Mutating an antibody Fv against a fungal thioesterase domain-containing protein

The target was a thioesterase domain-containing protein from Mycosphaerellaceae, with the sequence: MEGKNFLLPWLDIVEVVEAEQLSETMSRATFRFPVQPEFLNPMGTLHAGATSAFFECATTWALFPIAKPGFWKSLGICRTISFTYLRPAVQGEVLLMEYETIHVGKRIAMVRGVIKRERDGAALVTCEHNKYNVNADLKL

The starting Fv, numbered sequentially along each chain, was: VH: QVQLKESGPGLVQPSQTLSLTCTVSGFIFSFYDINWVRQATGRGLEWMGGVDPFGNTDYNSALKSRLTITRDTSKSQVFLKMHSLQSEDTATYYCARPLGPYGYSPYVMRAWGQGTTVTVSS VL: DIQMTQSPASLSASLGETVTIECRASEDIDDELAWYQQKPGKSPQLLIYNADILKTGVPSRFSGSGSGTQYSLKINSLQSEDVASYFCQHAYRPPPTFGGGTKLELK

The predicted pose of the binder on its target:
Amino acid sequence: MEGKNFLLPWLDIVEVVEAEQLSETMSRATFRFPVQPEFLNPMGTLHAGATSAFFECATTWALFPIAKPGFWKSLGICRTISFTYLRPAVQGEVLLMEYETIHVGKRIAMVRGVIKRERDGAALVTCEHNKYNVNADLKL
Amino acid sequence: QVQLKESGPGLVQPSQTLSLTCTVSGFIFSFYDINWVRQATGRGLEWMGGVDPFGNTDYNSALKSRLTITRDTSKSQVFLKMHSLQSEDTATYYCARPLGPYGYSPYVMRAWGQGTTVTVSS
Amino acid sequence: DIQMTQSPASLSASLGETVTIECRASEDIDDELAWYQQKPGKSPQLLIYNADILKTGVPSRFSGSGSGTQYSLKINSLQSEDVASYFCQHAYRPPPTFGGGTKLELK
């Protein structure tokens, strides 16, 4: 398969529909997008690679409501990320990507996410993203 | 729908300070950079600078000494202040939102305001 | 700063023709090239980003190509609503800079 760029076309259409700071270290965010033809695998369902790219971005953005100079300003880098694919998604379905922080310390953050189908609320993919705060180790 | 709208004075005298406001709506403003771009009549486009969600700024070096960009997330507004105006600063001024949230393609201007024309004349 | 050189400065073409606008960067910009359309009296509007990706909603008669320092915008089957000025812009590093523009008119 020729190199697919899922991320840039997704950035063009993704909508941040909720963003909330729950405490100094806890946040939640929800993103929304319709499944486009360019995101599909040859079988006509949402490509797992596209899903992985979108999750990595969105779980990183879930830190925005709590990020500030001196605390996760760079939003960190991925240490580990895992996905559990529960159900396929097809073209024309609208997806909600719901994220919340599970733990945010000085060096480590854990963000959990679920992609749901908007029409019926079915869970399609779950994600756990362990992030490292590069700012915690940088000289300033 | 994503909207940006510039407002400010249409006519300013040389050596005065320009103050412009960009009011945004239709998107979660706290996730995005906002850029300022200007266009002199019959000339090209010039990126002036931008401000990220945390208030950090990035300025065109040609303008940096007299340009200040700030934002107020609670008002969904971005402000441009430019000192020591000269006739060469006569232009249409635009604010623009990048393609994606902070960290992605901050210079690709996905959505533009309608522009506000500023004339600097004595 | 990276200099963007755009050619031609103006262009006249008939409905249905294919036109090509060229953009050259003074150094390699790694495909971080955008194209904008500006209709008379309006603000610029994004057409293409990353050299060849169409913004959502842009007609498929527009296409972008190129790499390194040389990029092109192509309009197939010119329509009357395509009368506009066209600008290239690199997004590779600050400051982003624009080409001088190409004014497209109908014959």
């Amino acid at each position: 398969m020729e190199g697919k760029n899922f991320l840039l076309p997704w950035l063009d259409i993704v909508e941040v529909v909720e963003a909330e700071q729950l405490s100094e270290t806890m946040s939640r965010a929800t993103f929304r997008f319709p499944v486009q033809p360019e995101f599909l695998n040859p079988m006509g369902t949402l490509h797992a690679g596209a899903t992985s790219a979108f999750f990595e971005c969105a779980t990183t953005w879930a830190l925005f409501p709590i990020a500030k100079p001196g605390f996760w300003k760079s939003l960190g880098i991925c240490r580990t990320i895992s996905f559990t694919y529960l159900r396929p998604a097809v073209q024309g379905e609208v997806l909600l990507m719901e994220y919340e922080t599970i733990h945010v310390g000085k060096r480590i953050a854990m963000v959990r996410g679920v992609i749901k189908r908007e029409r019926d609320g079915a869970a399609l993919v779950t994600c756990e993203h362990n992030k490292y705060n590069v700012n915690a180790d940088l000289k300033l | 729908q994503v909207q940006l709208k510039e407002s400010g004075p249409g006519l300013v005298q040389p050596s005065q300070t320009l103050s412009l406001t960009c009011t945004v709506s239709g998107f979660i403003f706290s996730f995005y950079d906002i850029n300022w771009v200007r266009q002199a009549t019959g000339r090209g486009l010039e990126w002036m600078g931008g401000v990220d969600p945390f208030g950090n700024t990035d300025y065109n070096s040609a303008l940096k000494s007299r340009l200040t960009i700030t934002r107020d997330t609670s008002k969904s507004q971005v402000f441009l202040k430019m000192h020591s105006l000269q006739s060469e600063d006569t232009a249409t001024y635009y604010c623009a939102r990048p393609l994606g949230p902070y960290g992605y393609s901050p210079y690709v201007m996905r959505a533009w305001g309608q522009g506000t024309t500023v004339t600097v004349s004595s | 700063d990276i200099q963007m050189t755009q050619s031609p400065a103006s262009l006249s073409a008939s409905l249905g023709e294919t036109v090509t606008i060229e953009c050259r960067a003074s150094e390699d910009i790694d495909d971080e090239l955008a194209w904008y359309q500006q209709k008379p009296g309006k603000s610029p509007q994004l057409l293409i980003y990353n050299a060849d990706i169409l913004k959502t909603g842009v007609p498929s008669r527009f296409s972008g190509s190129g790499s390194g320092t040389q990029y092109s915008l192509k309009i197939n089957s010119l329509q009357s609503e395509d009368v506009a000025s066209y600008f290239c812009q690199h997004a590779y590093r600050p400051p982003p800079t624009f080409g001088g523009g190409t004014k497209l008119e109908l014959k």

Every structure here was computed, and every verdict on binding rests on a prediction of interface quality, not on a measurement.

The first design combined L to A at VH position 99, in CDR-H3, with I to T at VL position 53, in CDR-L2. It ranked far worse than the starting Fv. VH L99 had packed against target L11 and D12, and VL I53 against target L8, whereas the variant could not be placed reliably. Removing nonpolar surface from both sides of this helical patch may have been too costly, though the two effects could not be separated.

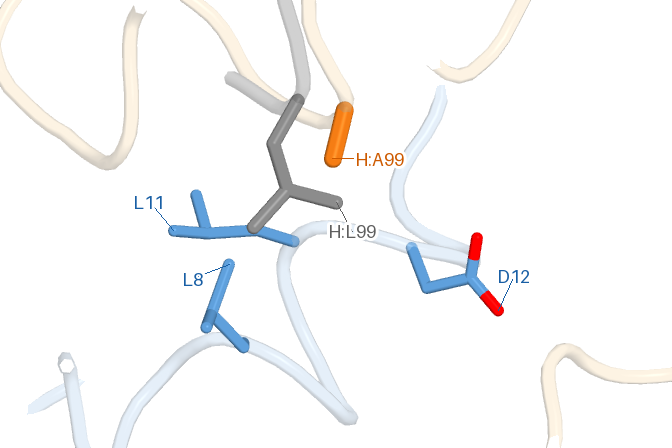
L to A at VH position 99 is shown near target L8, L11 and D12, with the old side chain gray, the new one orange and target residues blue. These views use one predicted model apiece and draw its polar contacts as dashes; only those that persist from model to model count as bonds in the text.

The next design paired F to Y at VH position 31, in CDR-H1, with L to A at VH position 99, and predicted affinity was lower. VH F31 had lain against target V16, A19, F31, W61 and F64. Tyrosine kept most of these and hydrogen-bonded to the W61 backbone, but lost target F31. VH A99 made no lasting contact, and VL I53 lost target L8. The new hydrogen bond apparently did not offset the lost packing, although either mutation could have been responsible.

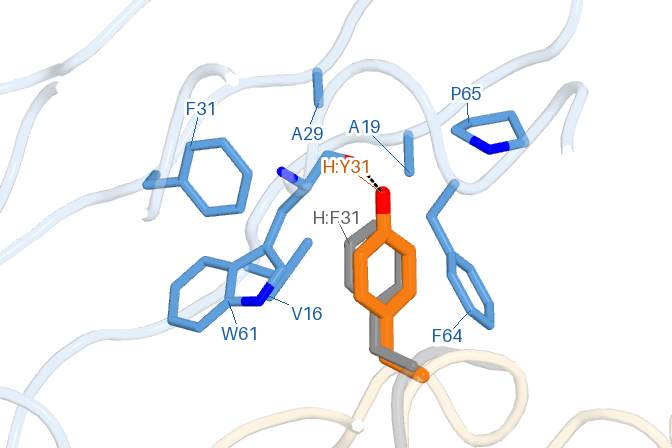
F to Y at VH position 31 is shown with target V16, A19, F31, W61 and F64.

With G to Y at VH position 100, in CDR-H3, the modelled interface deteriorated sharply. The glycine had only grazed target L11, and the tyrosine variant had no dependable binding pose. A large ring may not have fitted there, or the loop may have needed a backbone conformation that glycine adopts more easily.

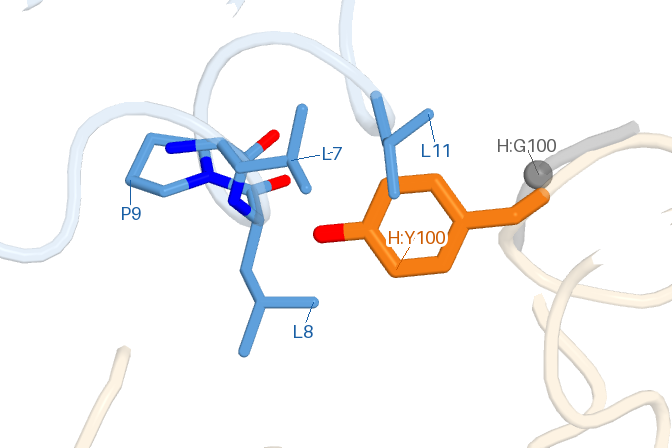
G to Y at VH position 100 is laid onto the earlier design's pose, beside target L7, L8, P9 and L11.

Changing F to I at VH position 54, in CDR-H2, was predicted to be neutral. The ring had rested on target F64, A67, K68 and K73, while isoleucine merely brushed A67. So much contact lost at no clear cost suggested that this patch contributed little. The starting Fv remained the running best.

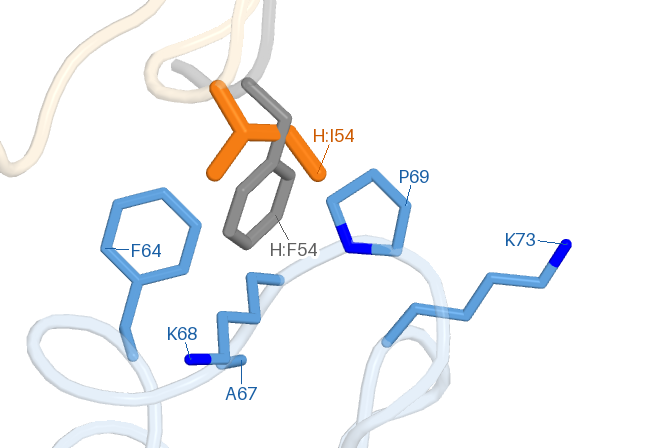
F to I at VH position 54 is shown with target F64, A67, K68 and K73.

The design with Y to F at VH position 102, in CDR-H3, ranked worse. Tyrosine had packed on target F64; phenylalanine reached both F64 and W61, while VH F54 lost target K68. The lost hydroxyl had no identified hydrogen bond to the target, and the contacts did not readily explain the decline.

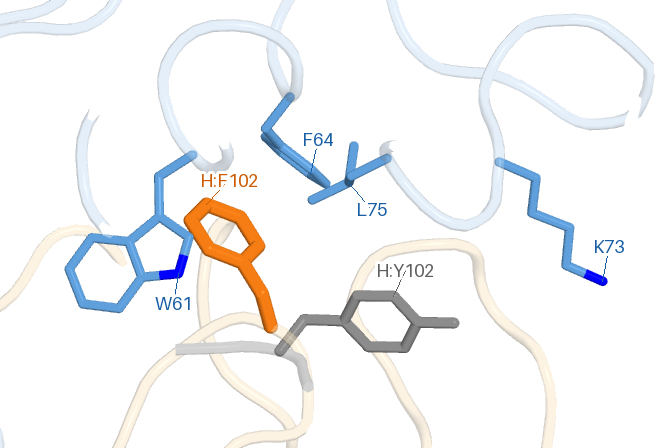
Y to F at VH position 102 is shown with target W61, F64, K73 and L75.

In the framework, Y to T at VL position 49 was predicted to be deleterious. Tyrosine had both packed against target L8 and hydrogen-bonded to its backbone, but the shorter threonine scarcely reached it. Contacts gained elsewhere, including VH F31 with target P65 and VL N50 with target K4, did not compensate. This framework residue therefore seemed to be a working part of the binding site.

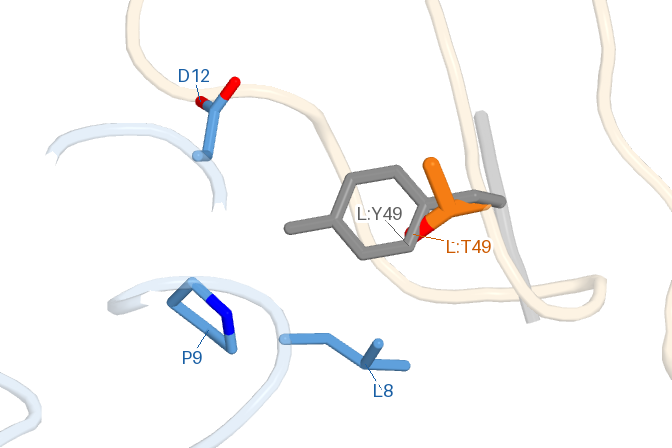
Y to T at VL position 49 is shown with target L8, P9 and D12.

The following design carried Y to L at VH position 102 and S to V at VH position 105, both in CDR-H3. The modelled interface improved, and this became the running best. VH L102 packed on target W61 as well as F64, and V105 lightly touched target L11 in addition to the L8 that serine had grazed. VH F54 lost target K68. Aliphatic side chains plausibly suited these nonpolar surfaces. However, phenylalanine at 102 had reached the same partners and ranked worse, so touching W61 was not a sufficient explanation, and neither mutation could be credited alone.

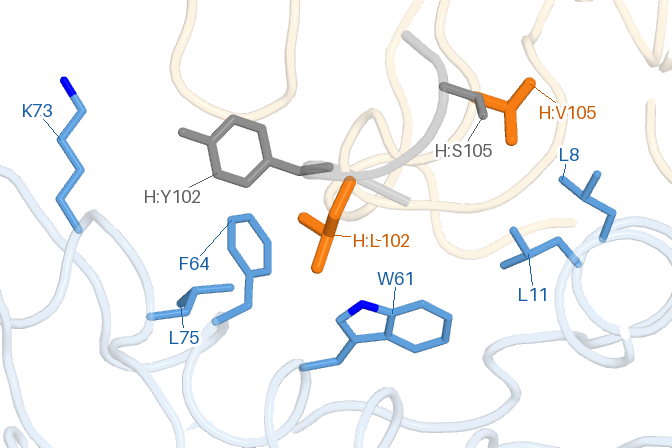
Y to L at VH position 102 and S to V at VH position 105 are shown with target L8, L11, W61 and F64.

On this new background, I to A at VH position 28, in CDR-H1, left predicted affinity about the same. Isoleucine had packed on target V16 and V17. Alanine touched V16 and E18 and formed a backbone-to-backbone hydrogen bond with V16. VH Y32 also bonded to the V16 backbone and VH R97 formed a salt bridge with target E15, but VH F54 lost target A67 and VH Y104 lost target C57. Gains and losses may have cancelled, and the mutation was not kept.

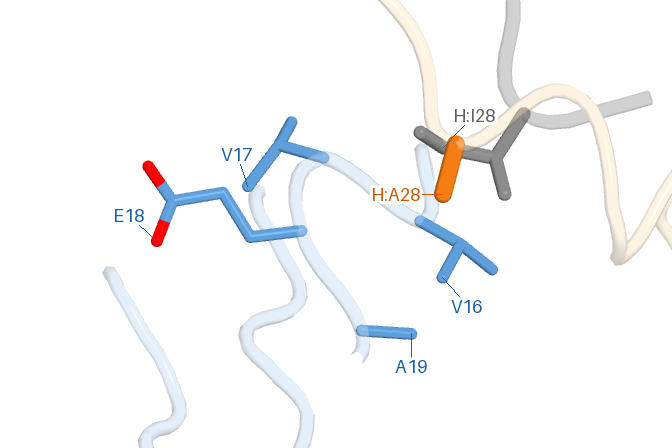
I to A at VH position 28 is shown with target V16, V17, E18 and A19.

Combining L to I at VH position 102 with V to N at VH position 105 gave a design that ranked far worse. The leucine had lain on target W61 and F64 and the valine near L8 and L11; now no reliable complex emerged. Branching close to the backbone at 102, or a polar amide beside the target leucines, could each have disturbed the fit.

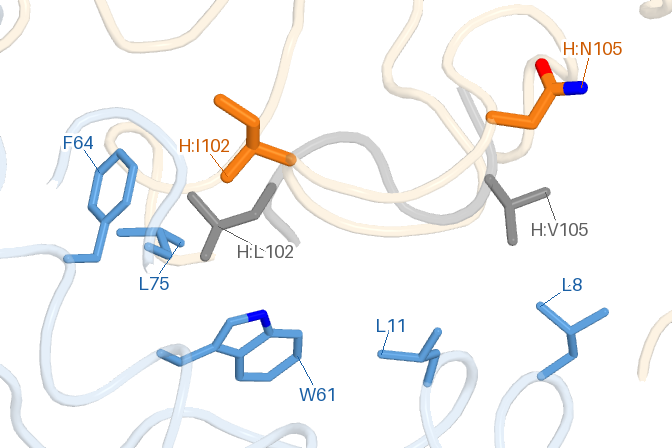
L to I at VH position 102 and V to N at VH position 105 are shown with target L8, L11, W61 and F64.

For S to A at VH position 30, in CDR-H1, the predicted effect was neutral. Both residues made only glancing contact with target F64, so the hydroxyl appeared dispensable. The running best was unchanged.

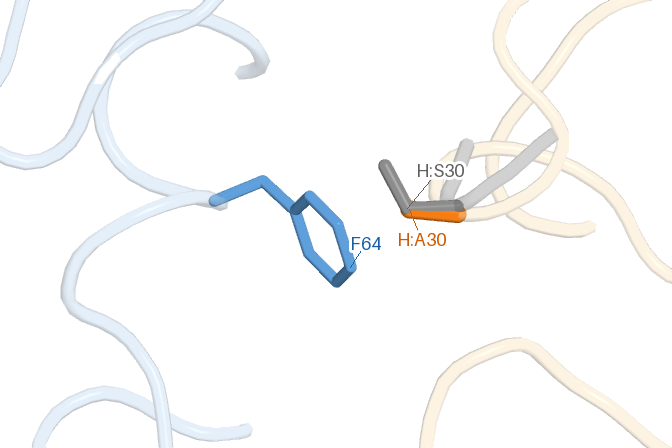
S to A at VH position 30 is shown beside target F64.

Next, I to M at VH position 28 was combined with F to A at VH position 31. Predicted affinity was much lower. Methionine kept target V16 and exchanged V17 for A19. VH F31 had been packing on target V16, A19, F31, F64 and P65, whereas alanine retained only a faint touch on F64. Emptying this hydrophobic site was the likelier cause, although methionine was not tested alone.

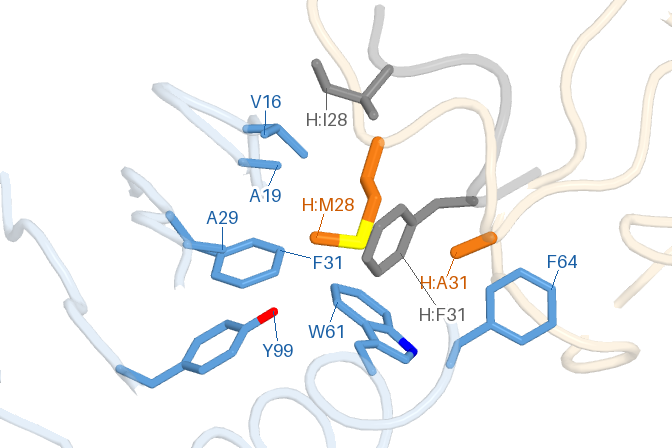
I to M at VH position 28 and F to A at VH position 31 are shown with target V16, A19, F31, W61 and F64.

A design with F to L at VH position 54 ranked level with the running best and was not carried forward. Leucine preserved packing on target F64 and K73 and gave up A67. As with isoleucine earlier, the result suggested that an aromatic ring was optional here.

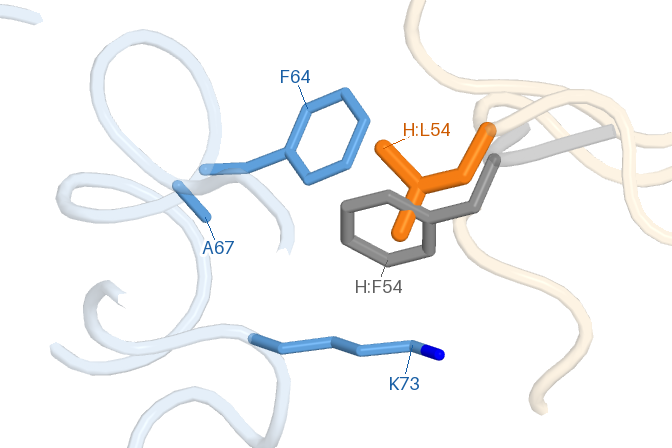
F to L at VH position 54 is shown with target F64, A67 and K73.

F to H at VH position 31, together with Y to V at VH position 32, was predicted to be strongly deleterious. The phenylalanine had filled the site between target V16 and F64, and the tyrosine had lightly touched target V14 and V16. The variant found no convincing pose. A more polar ring may have suited the hydrophobic site poorly, but losing the tyrosine could equally have been the cause.

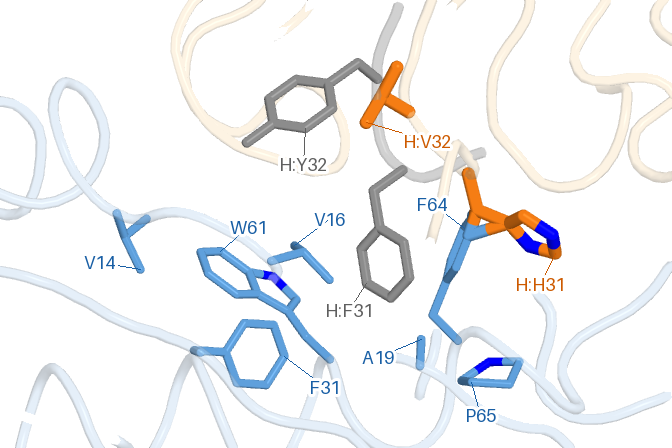
F to H at VH position 31 and Y to V at VH position 32 are shown with target V14, V16, F31, W61 and F64.

When Y to S at VH position 32 was made alone, the design ranked far worse. Again the complex could not be modelled with confidence. The tyrosine's slight contacts with target V14 and V16 did not account for so large an effect. Its ring may instead have supported the surrounding loops, which would also fit the result with valine.

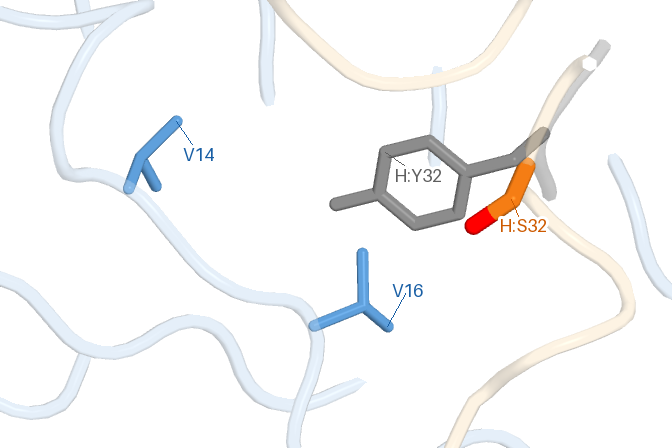
Y to S at VH position 32 is shown with target V14 and V16.

With I to E at VH position 28, predicted affinity was higher, making this the running best. In place of isoleucine's packing on target V16 and V17, glutamate packed on V16, E18 and A19, with hydrogen bonds to the backbones of V16 and A19. The surrounding changes matched those seen with alanine, including the salt bridge between VH R97 and target E15. Since alanine had been neutral, the longer polar side chain and its reach to A19 may have made the difference.

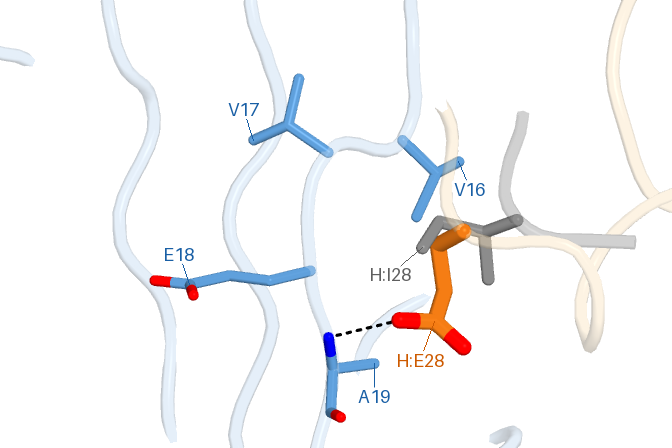
I to E at VH position 28 is shown with target V16, V17, E18 and A19.

That residue was then changed from E to K at VH position 28. The design ranked better and became the running best. Lysine packed only on target V16, giving up glutamate's hydrogen bonds, and VH Y32 lost its bond to the V16 backbone. Meanwhile VH F54 regained target A67 and K73, and VH Y104 regained target C57. A positive charge might have suited nearby target E15 and E18, but lysine formed no salt bridge. Because both charges outranked isoleucine, a long side chain with a polar tip was the more consistent inference.

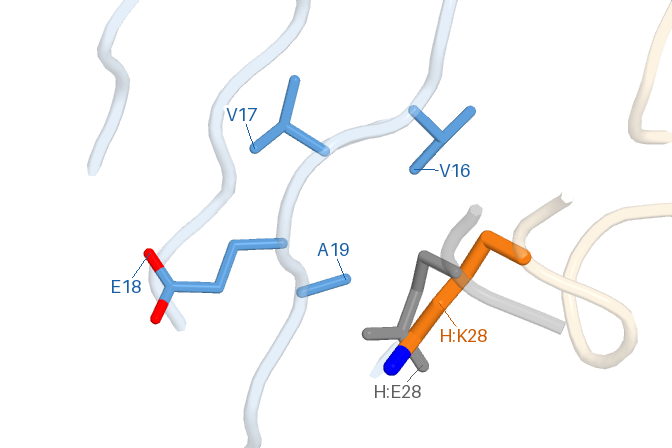
E to K at VH position 28 is shown with target V16, V17, E18 and A19.

The best design overall carried VH K28, L102 and V105, with VL unchanged. It ranked far better than the starting Fv, and its interface was predicted with confidence. Its sequence was: VH: QVQLKESGPGLVQPSQTLSLTCTVSGFKFSFYDINWVRQATGRGLEWMGGVDPFGNTDYNSALKSRLTITRDTSKSQVFLKMHSLQSEDTATYYCARPLGPLGYVPYVMRAWGQGTTVTVSS VL: DIQMTQSPASLSASLGETVTIECRASEDIDDELAWYQQKPGKSPQLLIYNADILKTGVPSRFSGSGSGTQYSLKINSLQSEDVASYFCQHAYRPPPTFGGGTKLELK

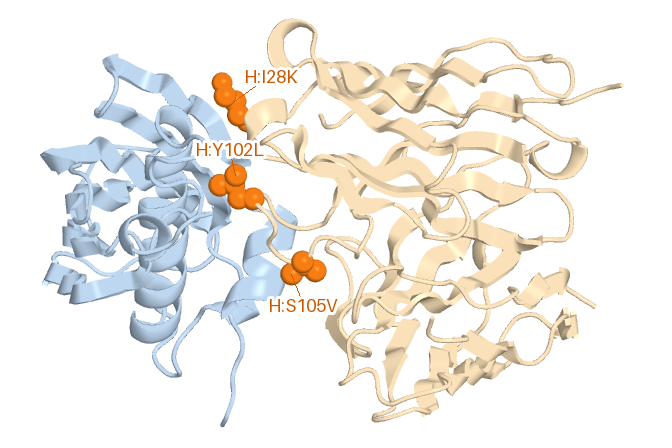
The whole final complex is shown with the target pale blue, the binder pale orange and the side chains that differ from the start as orange spheres.

For this target, the predictions favored hydrophobic cover of the surface around target V16, W61 and F64, supplied by VH F31, P101, L102 and Y104, with L102 favored in combination with V105. On the helix bearing target L8, L11 and D12, they favored VL Y49 and designs that retained the aliphatic VH L99 and VL I53. VH R110 and VL T56 provided a salt bridge and hydrogen bonds to target D12, though neither was mutated. VH position 28 did best with a long charged residue, especially lysine, while position 54 tolerated aliphatic replacements and position 30 accepted alanine.

The predictions argued against a bulky ring in place of VH G100, phenylalanine at VH position 102, and shrinking VH Y32 or VL Y49. On the less certain evidence of paired mutations, they also disfavored small or more polar residues at VH position 31, alanine at VH position 99, and isoleucine at VH position 102 combined with asparagine at 105.